# Designing a minibinder against a bacterial DUF3597 family protein

A lysine stood out in the binding site of the target, a bacterial DUF3597 family protein: it lay one helical turn from an aspartate, presenting opposite charges side by side. All structures and effects on binding described here came from computation, not experiment.

Target sequence: MSIFGNILNKIFHRNQPAQAPRPAPQAAPTPTTPTTAAAPAPATSASVDVEAVLTELATQKGGGGNWRTSIVDLLKLLDLDSSLQARAALGQELGVHAGADGSAEQNIALQKAVWAKLAENGGHVPATLRD

Starting binder, 92 residues: SYEKRFRDIKDDLERALRDVLKLERIVRRYGPSAKNSKVFKLILENTINEYESTRRDYYELKAKAGGFERLKREIENLIRAFERAMERLERQ

Structure prediction before any mutation:
């Protein structure tokens, strides 16, 4: 679907709790826990710590550049297309029009919009990233 | 294709150079105190970060791809121009 949807998936799937294989992963049809099958909790577990997820990912890749303040580095860290064309599409998707596509003003606004949108979708994003 | 990747790098460097030259004009017009504004600092930080990311991409691609000598010269000219403009800006 969308570039933002891919961003969301990369961060929230990455933060799949270390629901390390619960003791019986192969006995899939387990009548033992129908109601407590954690149906509600795991998906909405206390907000996803976006900065922690991205920091860990940056460590695994040997550094994420300046992903906190660069939309290009953020997209690269998530293994997503960071080209000018992709950023222009993301701007259309998020309604961001702070400057010409590719300008610093537009890039800064894009990243702030991504942080805000992640926070709206259950991510915990510290104010220092969102400001 | 390698050619498209080189052209994308060139486009990003042209935009980065335009941004640093704009900041230099702002300082020339309004004086060095313009560097103290939050907006100036944010634009400068973003410009440096995007430049460094693009420059890294260039040298990685250069190591893999033979040919494209005209594009490589153009890209390296942009790198030099950016770095000279950044040095001038920092001396202000």
């Amino acid at each position: 679907m969308s570039i933002f949807g891919n961003i969301l998936n990369k961060i929230f799937h990455r933060n799949q709790p270390a629901q390390a294989p619960r003791p019986a992963p192969q006995a899939a049809p387990t009548p033992t826990t129908p109601t407590t099958a954690a149906a509600p909790a795991p998906a909405t577990s206390a907000s996803v710590d976006v900065e922690a997820v991205l920091t860990e990912l940056a460590t695994q890749k040997g550094g994420g550049g300046n992903w906190r303040t660069s939309i290009v580095d953020l997209l690269k860290l998530l293994d997503l297309d960071s080209s000018l064309q992709a950023r222009a599409a993301l701007g259309q998707e998020l309604g961001v029009h702070a400057g010409a596509d590719g300008s610093a003003e537009q890039n800064i606004a894009l990243q702030k919009a991504v942080w805000a949108k992640l926070a709206e979708n259950g991510g915990h994003v510290p104010a220092t990233l969102r400001d | 294709s390698y050619e498209k990747r080189f052209r994308d790098i060139k486009d990003d460097l042209e935009r980065a150079l335009r941004d640093v030259l704009k900041l230099e004009r702002i300082v020339r017009r309004y004086g060095p105190s313009a560097k103290n504004s939050k907006v100036f600092k944010l634009i400068l930080e973003n410009t440096i970060n995007e430049y460094e990311s693009t420059r890294r991409d260039y040298y990685e691609l250069k190591a893999k791809a033979g040919g494209f000598e005209r594009l490589k010269r153009e890209i390296e000219n942009l790198i030099r121009a950016f770095e000279r403009a950044m040095e001038r800006l920092e001396r202000q």

The binder met the target with two helices. Helix 1 faced the target's Arg87 and the stretch from Asp101 to Glu105. Helix 3 reached across to the target's Asn66, Thr69 and Ser70, and its Arg56 and Asp57 formed salt bridges with that charged pair, Asp73 and Lys76. Each candidate was made from, and compared with, the best binder so far, called the working design.

1. Mutating glutamate 45 to glycine and glutamate 50 to glutamine had a negative predicted effect. On helix 3, Glu45 had only grazed target Thr69, whereas Glu50 had hydrogen-bonded to target Ser70 and rested against Val72. The candidate could not be placed reliably, so a helix loosened by glycine and a missing charge were only possible explanations.

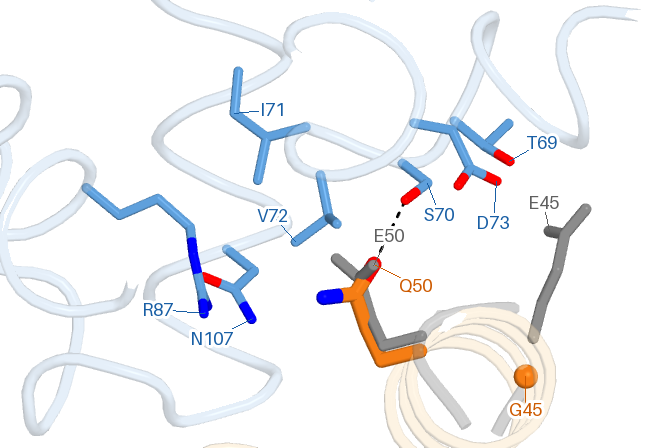
Glutamate 50 to glutamine and glutamate 45 to glycine, with old side chains gray, new ones orange, and target residues, including Thr69, Ser70 and Val72, blue. Throughout, dashed lines are the polar contacts of just the one model drawn; the text counts only contacts that most of the models share.

2. With arginine 15 to lysine and serine 53 to glutamine, the candidate scored below the working design. Arg15, on helix 1, had hydrogen-bonded to the target backbone at Asp101, and Ser53, on helix 3, to target Asp73 and Lys76. The new contacts were uncertain, but both mutations altered reach, which may have mattered even with polarity preserved.

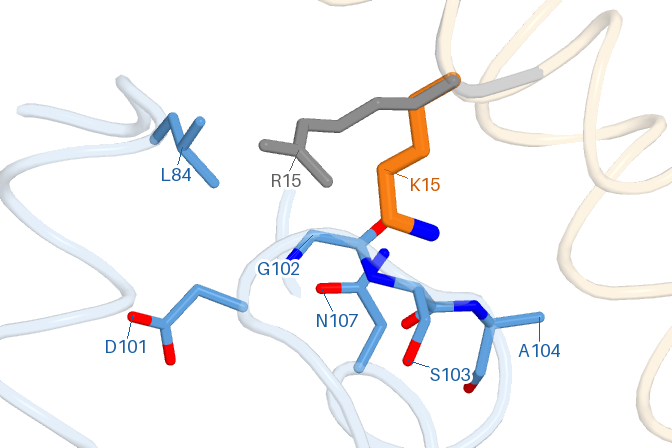
Arginine 15 to lysine, overlaid on the earlier pose near target Asp101 and Gly102.

3. Glutamate 52 to threonine plus serine 53 to leucine was predicted to be deleterious. Binder Glu52 had made only glancing contact with target Asn66. No dependable complex emerged, though a leucine side chain could not have reproduced serine's hydrogen bonds to the target's charged pair.

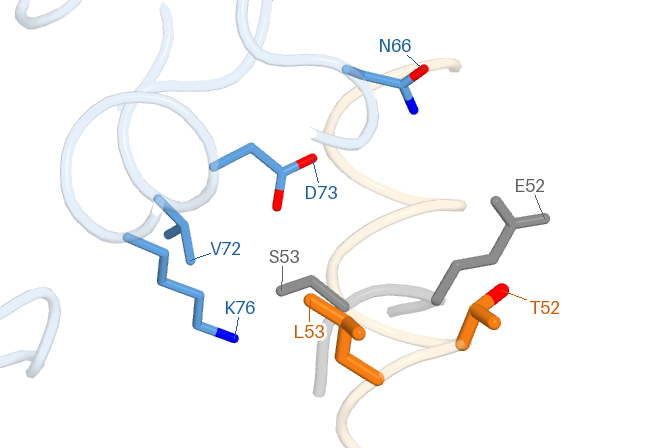
Serine 53 to leucine and glutamate 52 to threonine, beside target Asn66, Asp73 and Lys76.

4. Changing aspartate 12 to isoleucine and lysine 22 to tyrosine made binding less likely, by the model. The original helix 1 residues had formed salt bridges with target Arg87 and Glu105, respectively. Removing both charges plausibly explained the result, although the new arrangement was unresolved.

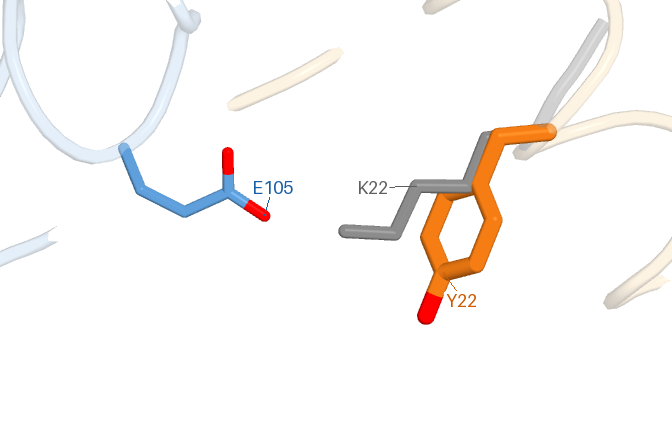
Lysine 22 to tyrosine, superimposed on the earlier pose beside target Glu105.

5. The candidate carrying isoleucine 43 to tyrosine and glutamate 50 to alanine scored below the working design. Ile43, on helix 3, had nestled against target Ala104 and Glu105. A tyrosine ring may have crowded that spot, and alanine lacked a group to bond with target Ser70, but no trustworthy structure tested either idea.

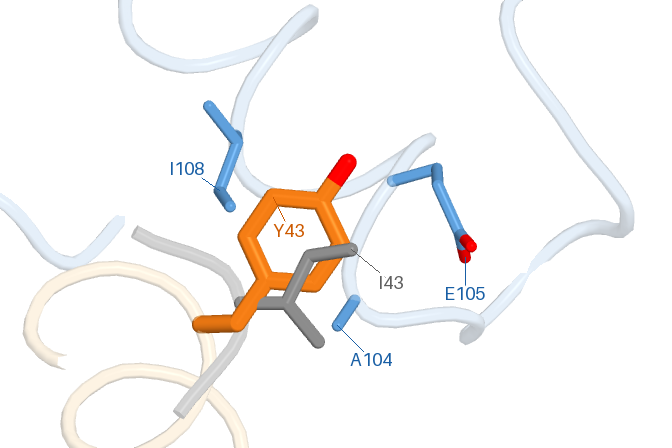
Isoleucine 43 to tyrosine, with target Ala104, Glu105 and Ile108.

6. For lysine 22 to methionine with glutamate 45 to glutamine, the predicted effect was negative. The binder's placement became uncertain. Methionine kept much of lysine's length without its charge, so losing the salt bridge to target Glu105 seemed a likelier cause than altering the binder's peripheral Glu45.

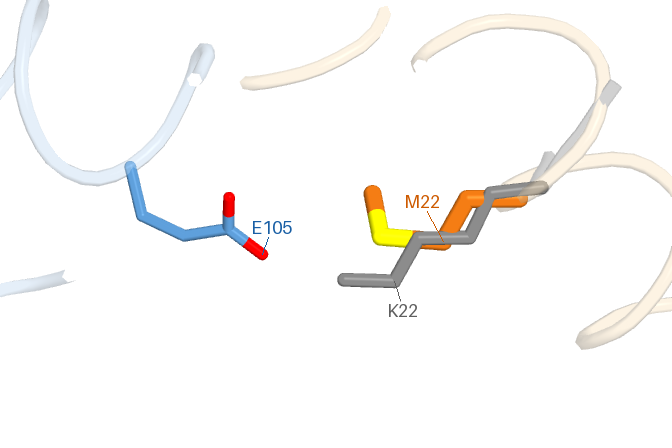
Lysine 22 to methionine, opposite target Glu105.

7. Arginine 15 to methionine together with asparagine 49 to aspartate was predicted to be strongly beneficial. Binder Met15 gave up the hydrogen bond to target Asp101 and lay against Ser103 as well as Gly102. On helix 3, Asp49 kept the hydrogen bonds to target Asn66 and Thr69, while Arg56 no longer sat near the like charge of target Lys76. A flexible, uncharged side chain may have suited the target loop at Gly102, but neither mutation was tested alone. This candidate became the working design.

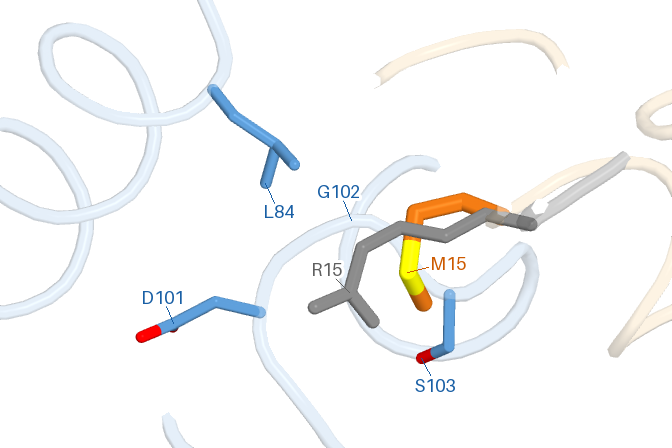
Arginine 15 to methionine, among target Leu84, Asp101, Gly102 and Ser103.

8. With leucine 42 to glutamate and asparagine 46 to aspartate, the candidate scored far below the new working design. On helix 3, Leu42 had brushed target Ile108, while Asn46 had touched target Ala104 and Ile108 and hydrogen-bonded to the backbone of Thr69. No reliable pose was found; two negative charges were probably costly against this largely nonpolar patch.

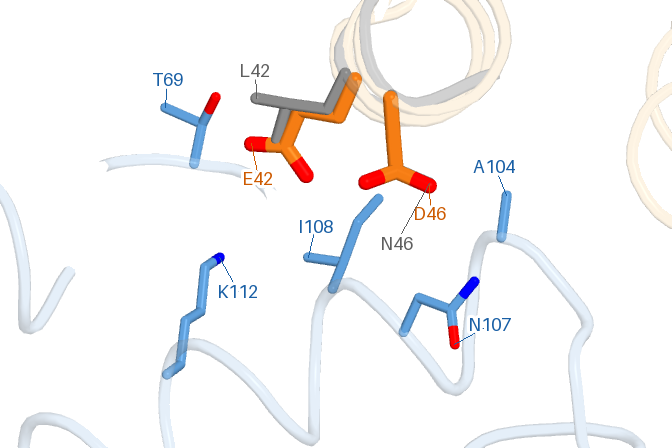
Asparagine 46 to aspartate and leucine 42 to glutamate, near target Thr69, Ala104 and Ile108.

9. Aspartate 19 to asparagine and glutamate 50 to lysine had a large negative predicted effect. Asp19, on helix 1, had contacted target Ser103 and hydrogen-bonded to the backbone of Ala104, despite the nearby negative Glu105. Any relief from neutralizing it was perhaps outweighed by reversing the binder's charge beside target Ser70, though the new contacts remained unknown.

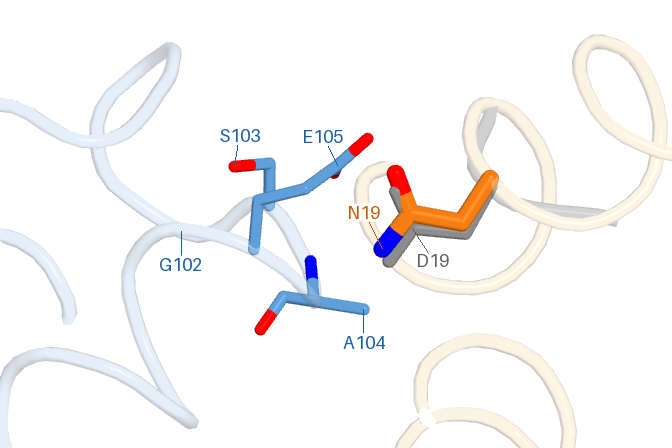
Aspartate 19 to asparagine, overlaid on the earlier pose by target Ser103, Ala104 and Glu105.

10. Mutating asparagine 46 to aspartate and serine 53 to arginine left the candidate much less likely to bind, by the model. Its position was unresolved. Aspartate lacked the amide that presumably donated the hydrogen bond to target Thr69, and arginine added considerable bulk where serine had bonded to target Asp73.

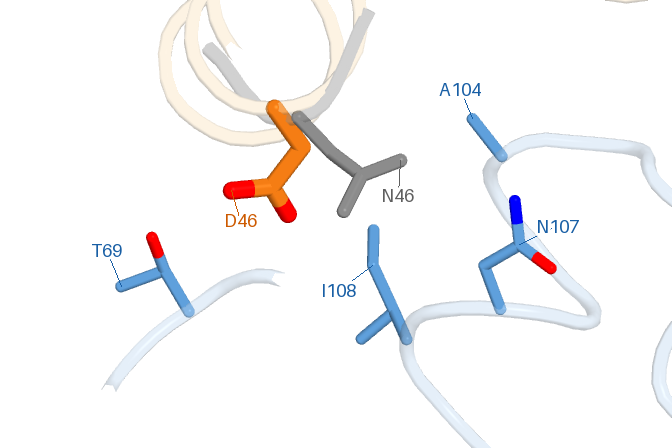
Asparagine 46 to aspartate, set on the earlier pose with target Thr69, Ala104 and Ile108.

11. Aspartate 12 to glutamine with glutamate 50 to proline was predicted to be highly deleterious. Binder Gln12 touched target Leu84 instead of bridging to Arg87, and binder Pro50 kept contact with target Val72 but lost Ser70. The binder shifted: its Leu42 and Glu45 gained contacts with target Thr69, but its Asp49 approached the like-charged target Asp73, and its Asp19 and Ile43 lost packing. The gains apparently did not cover the losses, and proline may also have strained helix 3.

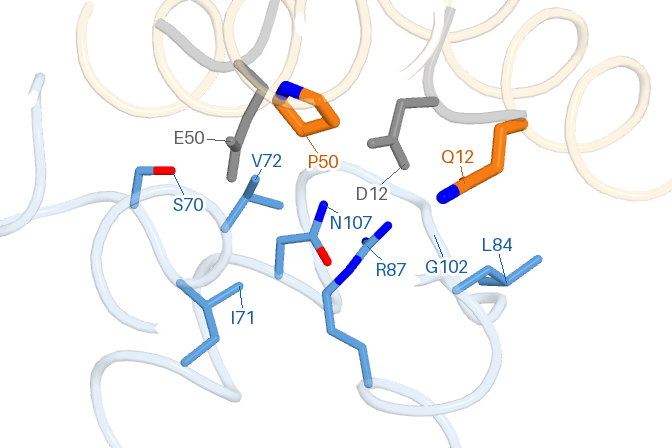
Glutamate 50 to proline and aspartate 12 to glutamine, with target Ser70, Val72, Leu84 and Arg87.

12. Combining asparagine 46 to isoleucine with glutamate 50 to serine gave a candidate that scored far below the working design. It had no well-defined placement. Isoleucine could offer packing but no side-chain hydrogen bond to target Thr69, and serine was probably too short to replace glutamate against target Ser70 and Val72.

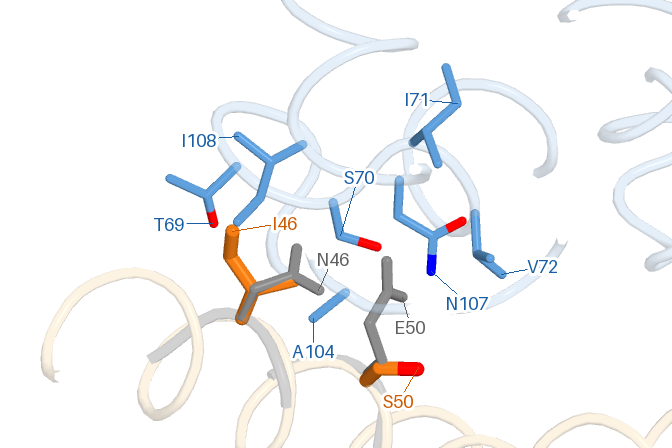
Asparagine 46 to isoleucine and glutamate 50 to serine, overlaid on the earlier pose near target Thr69, Ser70, Val72 and Ile108.

13. For aspartate 19 to arginine and lysine 22 to glutamate, the predicted effect was strongly negative. Binder Glu22 would be expected to repel target Glu105, lysine's former partner, and arginine was a poor substitute for aspartate against the target backbone at Ala104. Without a reliable complex, both explanations remained inferences.

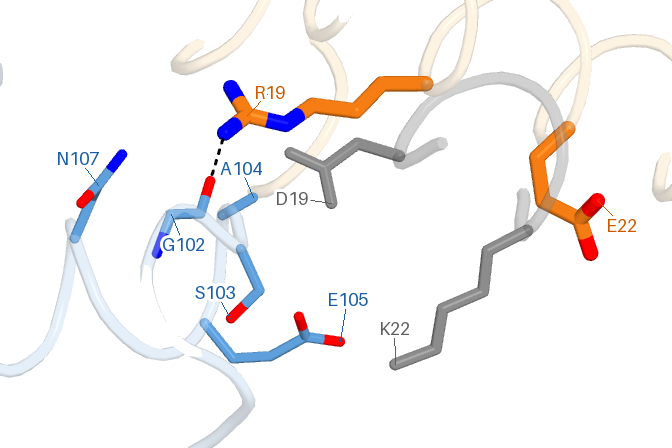
Aspartate 19 to arginine and lysine 22 to glutamate, facing target Ser103, Ala104 and Glu105.

14. Changing aspartate 11 to valine and aspartate 49 to alanine made binding more likely, by the model. On helix 1, Val11 settled against target Leu84, which aspartate had scarcely reached. Binder Ala49 lost the hydrogen bonds to target Asn66 and Thr69 but still touched Asn66, which now bonded to binder Glu52. Binder Arg56 again lay near target Lys76. The nonpolar contact and replacement bond may have outweighed these costs. Both mutations joined the working design.

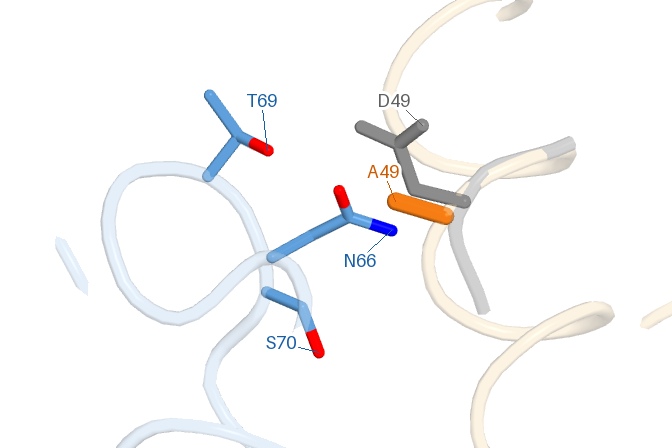
Aspartate 49 to alanine, beside target Asn66, Thr69 and Ser70.

15. Asparagine 46 to methionine plus serine 53 to lysine was predicted to be severely deleterious. In the working design, Asn46 had bonded to target Thr69, and Ser53 to target Asp73 and Lys76, engaging the latter through its backbone too. The longer replacements may have disrupted this close fit, although their contacts could not be established.

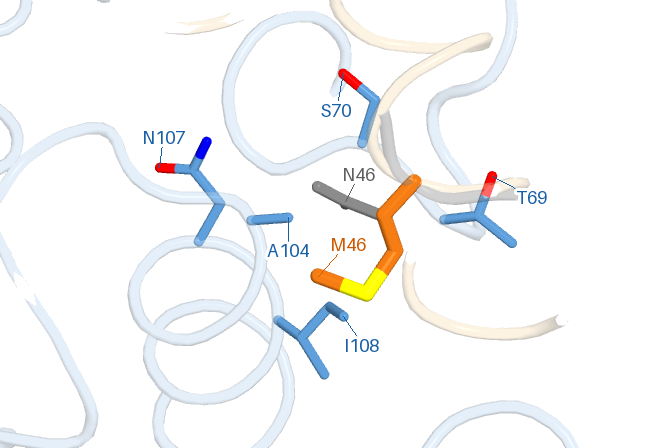
Asparagine 46 to methionine, superimposed on the earlier pose among target Thr69, Ala104 and Ile108.

16. Asparagine 46 to aspartate and serine 53 to arginine, now applied to the binder carrying Val11 and Ala49, scored far below the working design. As with candidate 10, no dependable pose emerged, suggesting that the intervening mutations had not made the bonds to target Thr69 and Asp73 jointly dispensable.

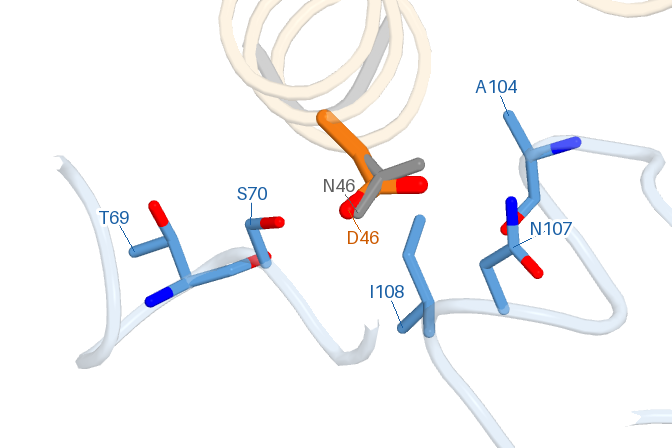
Asparagine 46 to aspartate, overlaid on the earlier pose near target Thr69, Ser70 and Ile108.

Candidate 14 was the best overall, scoring far above the start with a confidently predicted interface. Its net mutations were aspartate 11 to valine, arginine 15 to methionine and asparagine 49 to alanine.

Final sequence: SYEKRFRDIKVDLEMALRDVLKLERIVRRYGPSAKNSKVFKLILENTIAEYESTRRDYYELKAKAGGFERLKREIENLIRAFERAMERLERQ

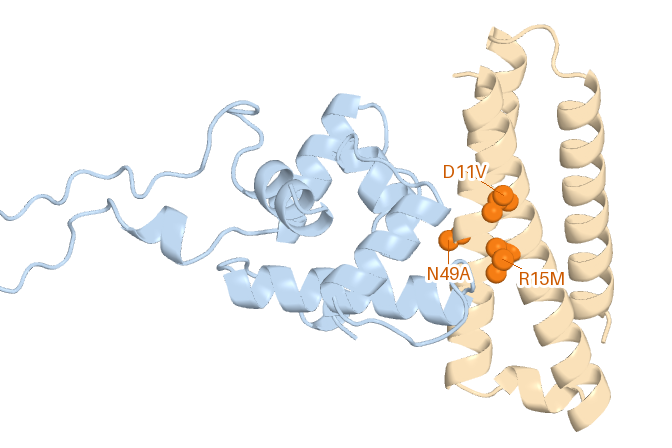
The whole final complex, with the target pale blue, the binder pale orange and side chains that differ from the start as orange spheres.

On binder helix 1, the predictions favored nonpolar side chains alongside matched charges: Val11 against target Leu84, Met15 along target Gly102 and Ser103, and Asp12 and Lys22 paired with target Arg87 and Glu105. Binder Asp19 supplied a short hydrogen-bond acceptor for the target backbone at Ala104.

On helix 3, they favored a neutral amide, Asn46, at the backbone of target Thr69; a long acidic residue, Glu50, at target Ser70 and the Ile71 backbone; and a small polar one, Ser53, at target Asp73 and Lys76. Alanine sufficed at binder position 49. The salt bridges of binder Arg56 and Asp57 persisted but were never tested.

Because mutations always came in pairs, each preference remained an inference. Taken together, the predictions argued against enlarging binder Ser53, replacing its Asn46 or Glu50, removing or reversing its charges at positions 12, 19 and 22, and putting glycine or proline into helix 3.